The starting design was a nanobody modelled against a bacterial DUF488 domain-containing protein, lying across a mostly helical patch of its surface.

Target sequence: MRIYTIGFSKKSAEQFFGLLQNNNVTKLIDVRLNTQSQLSGFAKGRDLAYFLKKICNIEYKHFPELAPSKELLNDYRKKFITWEEYVIIYNSLISKRNKLQSFQVEHFVNACLLCSEATPEQCHRRLAAEFLAEFDSRLEIIHL

Starting nanobody: EVQLVESGGGLVQAGGSLRLSCVASGIILEDHVMAWYRQPPGNERDWVATIDDPYTAYADSVKGRFTVSRDNAKNTLYLQMNSLEPEDTATYYCWDYNSRIWGQGTLVTVSS

The predicted pose of the binder on its target:
Amino acid sequence: MRIYTIGFSKKSAEQFFGLLQNNNVTKLIDVRLNTQSQLSGFAKGRDLAYFLKKICNIEYKHFPELAPSKELLNDYRKKFITWEEYVIIYNSLISKRNKLQSFQVEHFVNACLLCSEATPEQCHRRLAAEFLAEFDSRLEIIHL
Amino acid sequence: EVQLVESGGGLVQAGGSLRLSCVASGIILEDHVMAWYRQPPGNERDWVATIDDPYTAYADSVKGRFTVSRDNAKNTLYLQMNSLEPEDTATYYCWDYNSRIWGQGTLVTVSS
């Protein structure tokens, strides 16, 4: 069982959609706080959903329950907190959001978590994938 | 009003231990992300440790020597500092991430 992550920064549309196709991703789960960013034209939420369907036959879903809060994101971008502090606050945040219901791991099998960053090392998409993998040790994380 | 009051600072020899306390009022400490920072003389504040149960994190310079904890019944945050080094000399501050409130600080001096 696999879960994927991907970022759109520093990728062409060809590279981005090709990675999703070549790995047989069935669903893109957008964990960004703001999906209407102007950074990459193909990554605007409504347009992205259309391109995923037409190019890859991939479902799109925005899942803000795995996004950072606006405060956390701003604090990190402004350098008020370190990445290590970000990790603690983010993990606490999503565990509290998930208190009243479990994540259903089946919904994330062969899915790909999306955020903007080019690499996963300092990106919440990695933390989100690691959180989901705690529910089922068979879930292998693959960063695209 | 949110208030954070640190105590437990003082002069200690290298290799020694201290426990700092931060008593909170105006918040339920258990519900907040709490942290310790320190400001060495003539320098900026540096992050030391953060707690939001069950999660804790530490700066590399203090890992294995310092432990952050809290007593929710006393609404108090602690920093247990072991194996103190002269480089740990600083004013230590309690910080509530959620309210953005700092304590007044408590001075720790570690002598050689």
């Amino acid at each position: 069982m696999r879960i994927y992550t991907i970022g759109f920064s520093k990728k062409s549309a060809e590279q981005f959609f090709g990675l999703l196709q070549n790995n047989n991703v069935t669903k893109l789960i957008d964990v960004r706080l703001n999906t209407q960013s102007q950074l990459s034209g193909f990554a605007k939420g409504r347009d992205l959903a259309y391109f995923l369907k037409k190019i890859c036959n991939i479902e799109y879903k925005h899942f803000p329950e795995l996004a950072p809060s606006k405060e956390l994101l701003n604090d990190y971008r402004k350098k008020f907190i370190t990445w290590e502090e970000y990790v603690i606050i983010y993990n606490s945040l999503i565990s509290k959001r998930n208190k009243l219901q479990s994540f259903q791991v089946e919904h994330f099998v062969n899915a790909c978590l999306l955020c903007s960053e080019a690499t996963p090392e300092q990106c919440h998409r990695r933390l989100a994938a690691e959180f989901l993998a705690e529910f089922d040790s068979r879930l292998e994380i693959i960063h695209l | 009003e949110v208030q954070l009051v640190e105590s437990g600072g003082g002069l200690v020899q290298a290799g020694g231990s201290l426990r700092l306390s931060c008593v909170a009022s105006g918040i339920i400490l258990e519900d907040h992300v709490m942290a310790w920072y320190r400001q060495p003389p003539g320098n900026e504040r540096d992050w030391v440790a953060t707690i939001d149960d069950p999660y804790t994190a530490y700066a590399d310079s203090v890992k294995g020597r310092f432990t952050v904890s809290r007593d929710n019944a006393k609404n108090t945050l602690y920093l247990q500092m072991n194996s103190l080094e002269p480089e740990d000399t600083a004013t230590y501050y309690c910080w509530d991430y959620n309210s953005r409130i700092w304590g007044q600080g408590t001075l720790v001096t570690v002598s050689s």

Residues are numbered sequentially along each chain, not by an antibody scheme. All structures and binding effects are model predictions, and experiments might disagree.

In CDR2, T50, Y55 and A57 gathered around the target's I88, while D52 hydrogen-bonded to target S92 and formed a salt bridge with target K96. V33 of CDR1 and Y97 of CDR3 rested against the target's I89. Y97 and R100 engaged the target's D75, and framework residues Y37 and W47 hydrogen-bonded to its E85.

The first variant, Y55->P, replaced a ring that lay against target I88, N91 and S92. It was predicted to strengthen binding and became the baseline. Proline only grazed I88, and the binder's D52 lost its salt bridge and its close fit against S92, but the backbone of binder D31 gained a hydrogen bond to target K96. Proline restricts the backbone and may have steadied CDR2, although the contacts alone do not explain the gain.

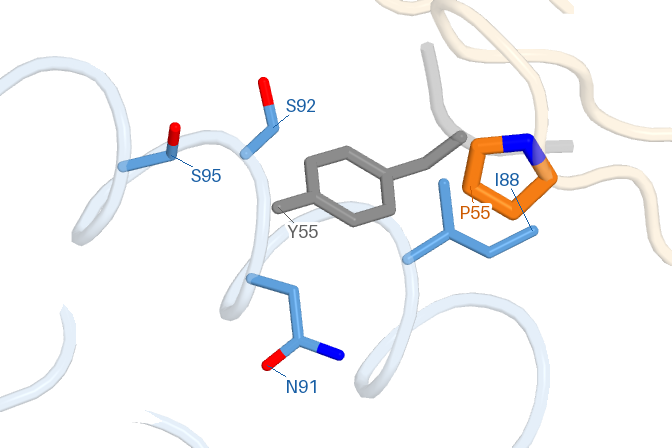
Y55->P beside target I88, N91, S92 and S95, with the old side chain gray, the new one orange and target residues blue. Throughout, dashed lines are the polar contacts of just the one model drawn; the text goes by what most predictions agree on, which may be fewer bonds.

D31->Q/A57->G changed the residue whose backbone bonded to target K96 and an alanine in light contact with target E84 and I88. The pair was expected to hurt badly, and the model could not place the binder reliably. Losing a negative charge near K96 or loosening CDR2 with glycine could each have been responsible.

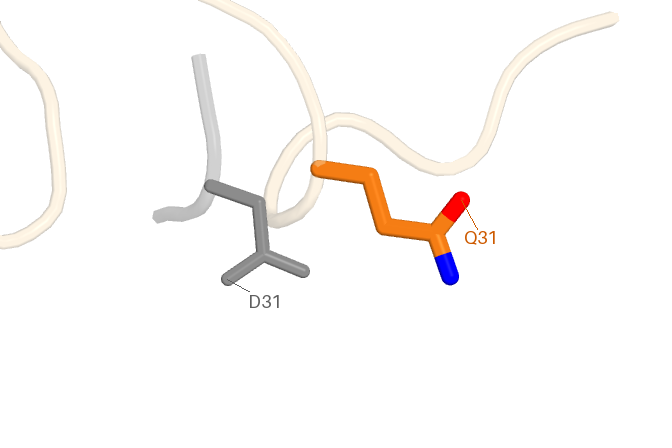
D31->Q, with no target residue close enough to be drawn.

D31->Q/T56->D combined the same CDR1 swap with a change to a threonine that brushed target I88. Predicted binding again weakened sharply, with no dependable placement. The shared D31->Q was the natural suspect, although it was not tested alone.

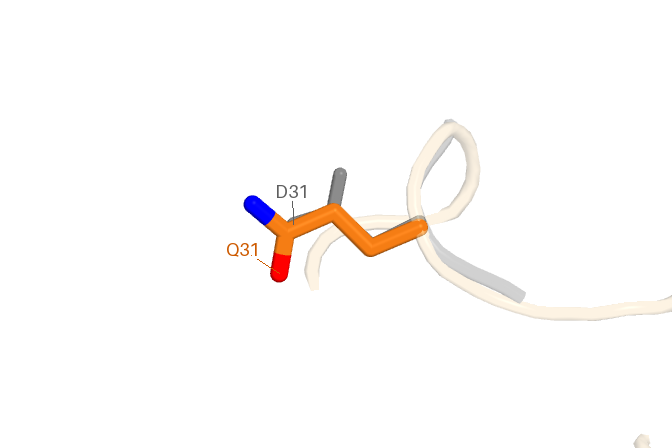
D31->Q laid onto the baseline's pose, with no target residue near enough to show.

V33->A/P55->Y trimmed a valine that lightly touched target I88, I89 and S92, and returned tyrosine in place of the proline grazing I88. This was expected to help, and both swaps were carried forward. Y55 regained its original contacts, D52 recovered its fit against S92 and its salt bridge, and the binder's Y97 left target D75 to hydrogen-bond with target E85. The new baseline differed from the start only by V33->A, so alanine accounted for the gain over that design. It barely reached I89, and its smaller size may have let neighboring residues settle better.

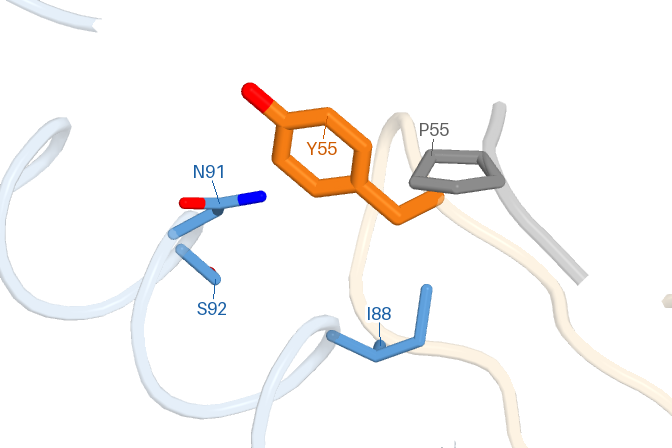
P55->Y beside target I88, N91 and S92.

T56->Y/Y97->F altered the threonine at the edge of target I88 and the tyrosine that bonded to target E85 and lay against I89. The variant was predicted to weaken binding greatly, and its position on the target became uncertain. Phenylalanine lacks the hydroxyl needed for that bond, but the added bulk at binder position 56 could also have been at fault.

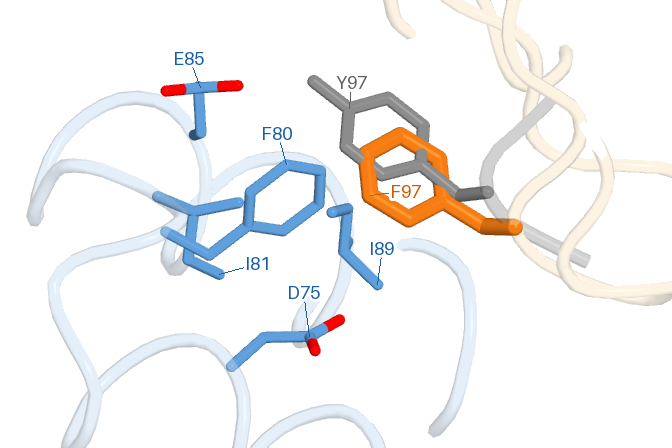
Y97->F amid target D75, F80, I81, E85 and I89.

Y55->W enlarged the ring lying across target I88, N91 and S92. The swap was expected to hurt. Tryptophan covered the same residues, but the salt bridge from binder D52 to target K96 disappeared. The larger ring may have shifted the loop without reaching anything new, though the proline variant had shown that losing this bridge was not always costly.

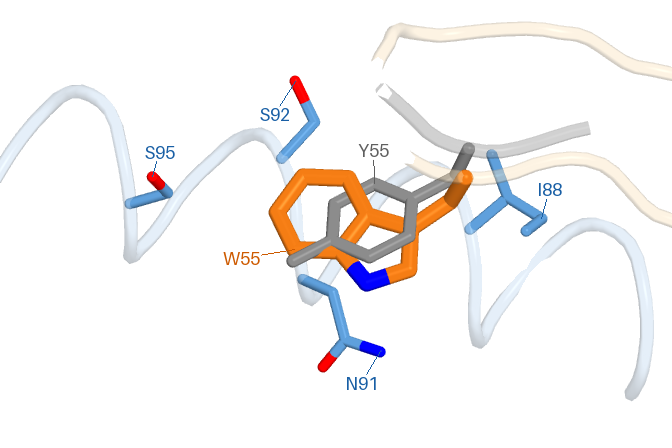
Y55->W beside target I88, N91, S92 and S95.

T56->F/Y97->W placed new aromatics at the binder's light contact with target I88 and at its contact with target E85 and I89. A large loss of binding was predicted, and no convincing complex emerged. Tryptophan cannot reproduce the geometry of a tyrosine hydroxyl. However, both variants that altered Y97 had also put a ring at position 56, so the two causes could not be separated.

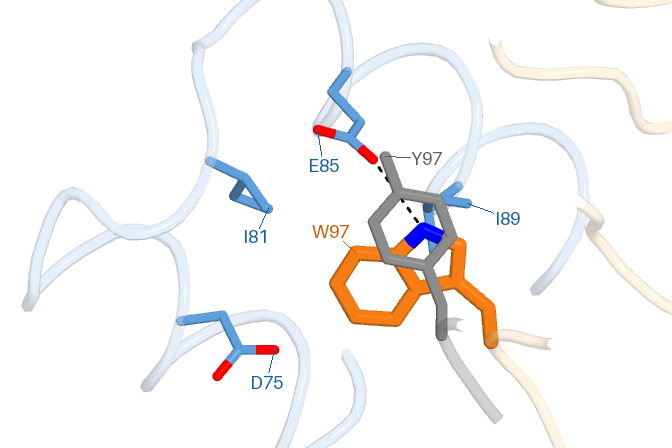
Y97->W amid target D75, I81, E85 and I89.

D53->V replaced a CDR2 aspartate that only skimmed target S92. Binding was predicted to weaken. Valine made no lasting contact with the target, and so small a change in contacts explains little. A branched, nonpolar residue may simply have suited this loop position less well.

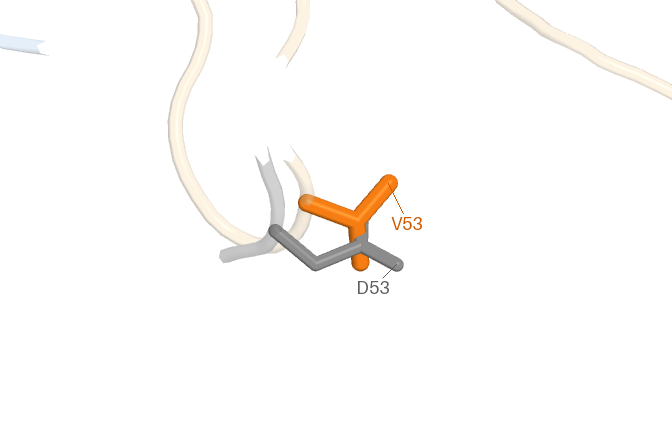
D53->V, with no target residue within drawing range.

A57->P changed the alanine resting on target I88. This was expected to hurt severely, and the binder no longer had a well-defined placement. Proline removes a backbone NH and restricts the chain's angles, which may have distorted this end of CDR2.

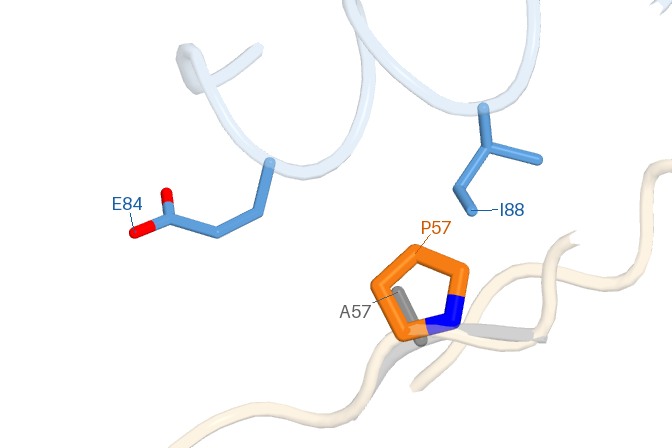
A57->P laid onto the baseline's pose, near target E84 and I88.

T50->I exchanged a threonine in contact with target I88 for a larger, nonpolar residue. The swap was predicted to strengthen binding and joined the baseline. Isoleucine spanned target E85, I88 and I89. Elsewhere on the binder, A33 closed onto I89, W95 met target I81, and Y97 moved its hydrogen bond from E85 back to D75. The extra hydrocarbon probably filled space beside the two target isoleucines, where a hydroxyl had little to offer.

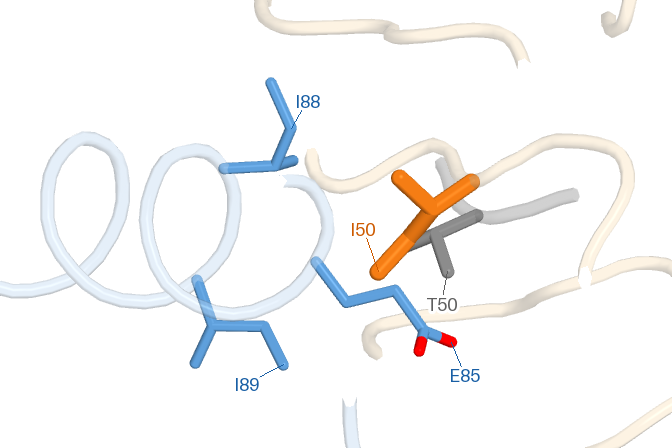
T50->I against target E85, I88 and I89.

R100->V removed the CDR3 arginine that formed a salt bridge with target D75. Predicted binding fell steeply, and the model found no trustworthy arrangement. Valine has neither the reach nor the charge to pair with D75, suggesting that this bridge helped anchor CDR3.

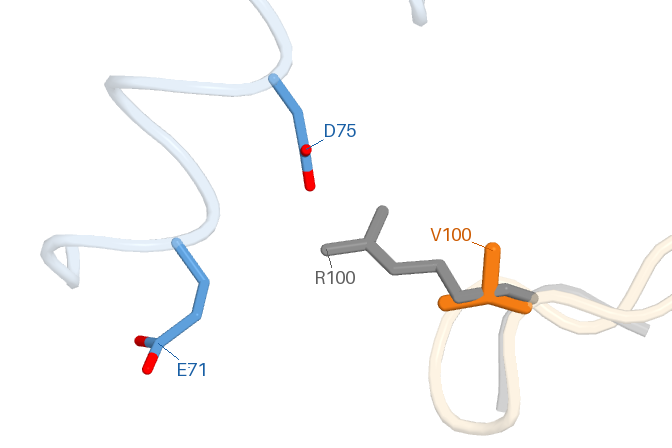
R100->V laid onto the baseline's pose, near target E71 and D75.

Y55->V/R100->E replaced both the ring over target I88, N91 and S92 and the arginine paired with target D75. Together the swaps were expected to hurt greatly, and the binding geometry was left unresolved. A glutamate facing D75 would probably be repelled, consistent with a need for positive charge there. The share due to Y55->V remained unknown.

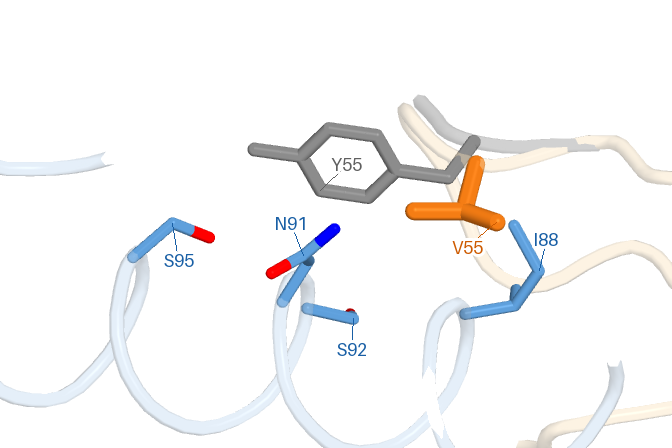
Y55->V laid onto the baseline's pose, beside target I88, N91, S92 and S95.

M34->L/T56->D changed a CDR1 methionine with no persistent target contact and the threonine that brushed target I88. The combination was expected to help and became the baseline. Neither position changed its contacts, but the backbone of binder D31 again bonded to target K96. The effect was probably indirect and could not be assigned to either swap. Since aspartate was acceptable at position 56 here, D31->Q became the likelier cause of the earlier loss with D31->Q/T56->D.

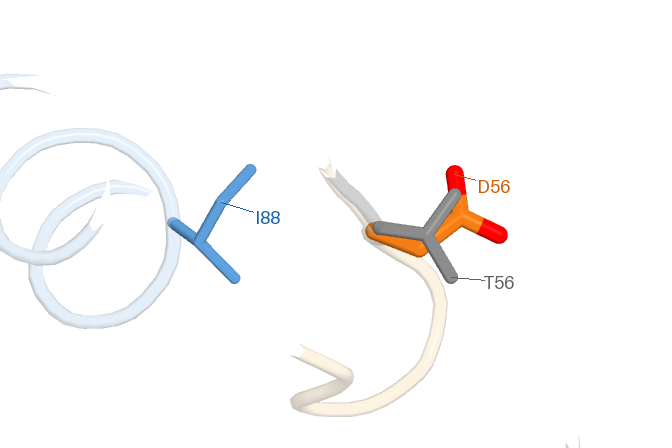
T56->D near target I88.

I50->L/D52->G altered the isoleucine spanning target E85, I88 and I89 and the aspartate that engaged target S92 and K96. The variant was predicted to weaken binding substantially. Leucine kept the same partners, whereas glycine only skimmed I88 and S92. The binder's D31 and D53 lost their backbone hydrogen bonds to K96 and S92, and Y55 came away from I88. A new salt bridge from D53 to target K99 and side-on contact between D31 and K96 did not compensate. Losing the aspartate's polar contacts and loosening CDR2 seemed the likelier cause, though leucine's different shape may have contributed.

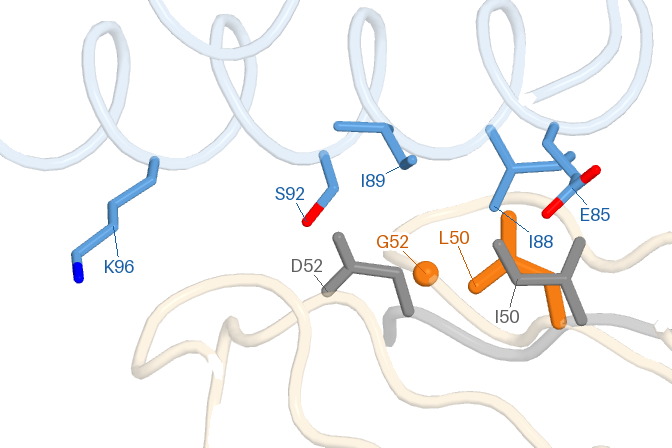
I50->L/D52->G beside target E85, I88, I89, S92 and K96.

Y97->E replaced the tyrosine that hydrogen-bonded to target D75 and lay against D75, I81 and I89. It was expected to hurt heavily, and the binder could not be positioned with confidence. Glutamate probably gave up the ring's nonpolar contacts while bringing a like charge close to D75.

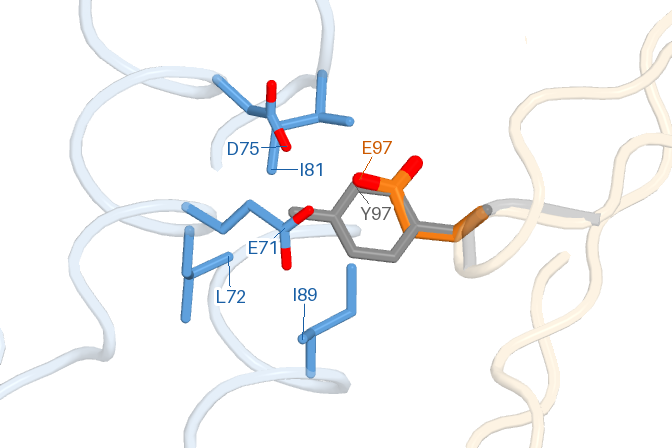
Y97->E laid onto the baseline's pose, amid target E71, L72, D75, I81 and I89.

The best design overall carried V33->A/M34->L/T50->I/T56->D. It was predicted to bind far more strongly than the start, with a confidently modelled interface.

Final nanobody: EVQLVESGGGLVQAGGSLRLSCVASGIILEDHALAWYRQPPGNERDWVAIIDDPYDAYADSVKGRFTVSRDNAKNTLYLQMNSLEPEDTATYYCWDYNSRIWGQGTLVTVSS

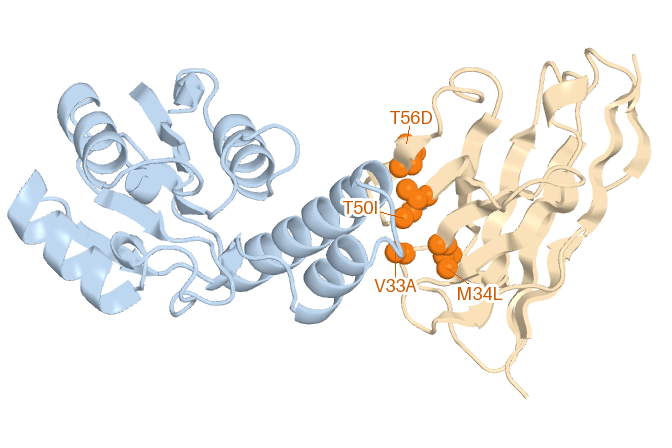
The final complex, with the target pale blue, the binder pale orange and side chains that differ from the start as orange spheres.

For this target, the predictions favored a closely fitted nonpolar center flanked by matched charges. The target's I81, I88 and I89 were best covered by isoleucine at binder position 50, small alanines at 33 and 57, and the rings of Y55, W95 and Y97. On one flank, target D75 favored a positive R100 and a hydrogen-bonding tyrosine at 97, while framework Y37 and W47 met target E85. On the other, target S92 and K96 favored aspartate at binder position 52, supported by the backbones of D31 and D53. The predictions argued against acidic residues facing D75, valine at 53 or 100, tryptophan at 55 and proline at 57. Glutamine at 31, glycine at 52 or 57 and aromatics at 56 also warranted caution, although each was seen only alongside another swap.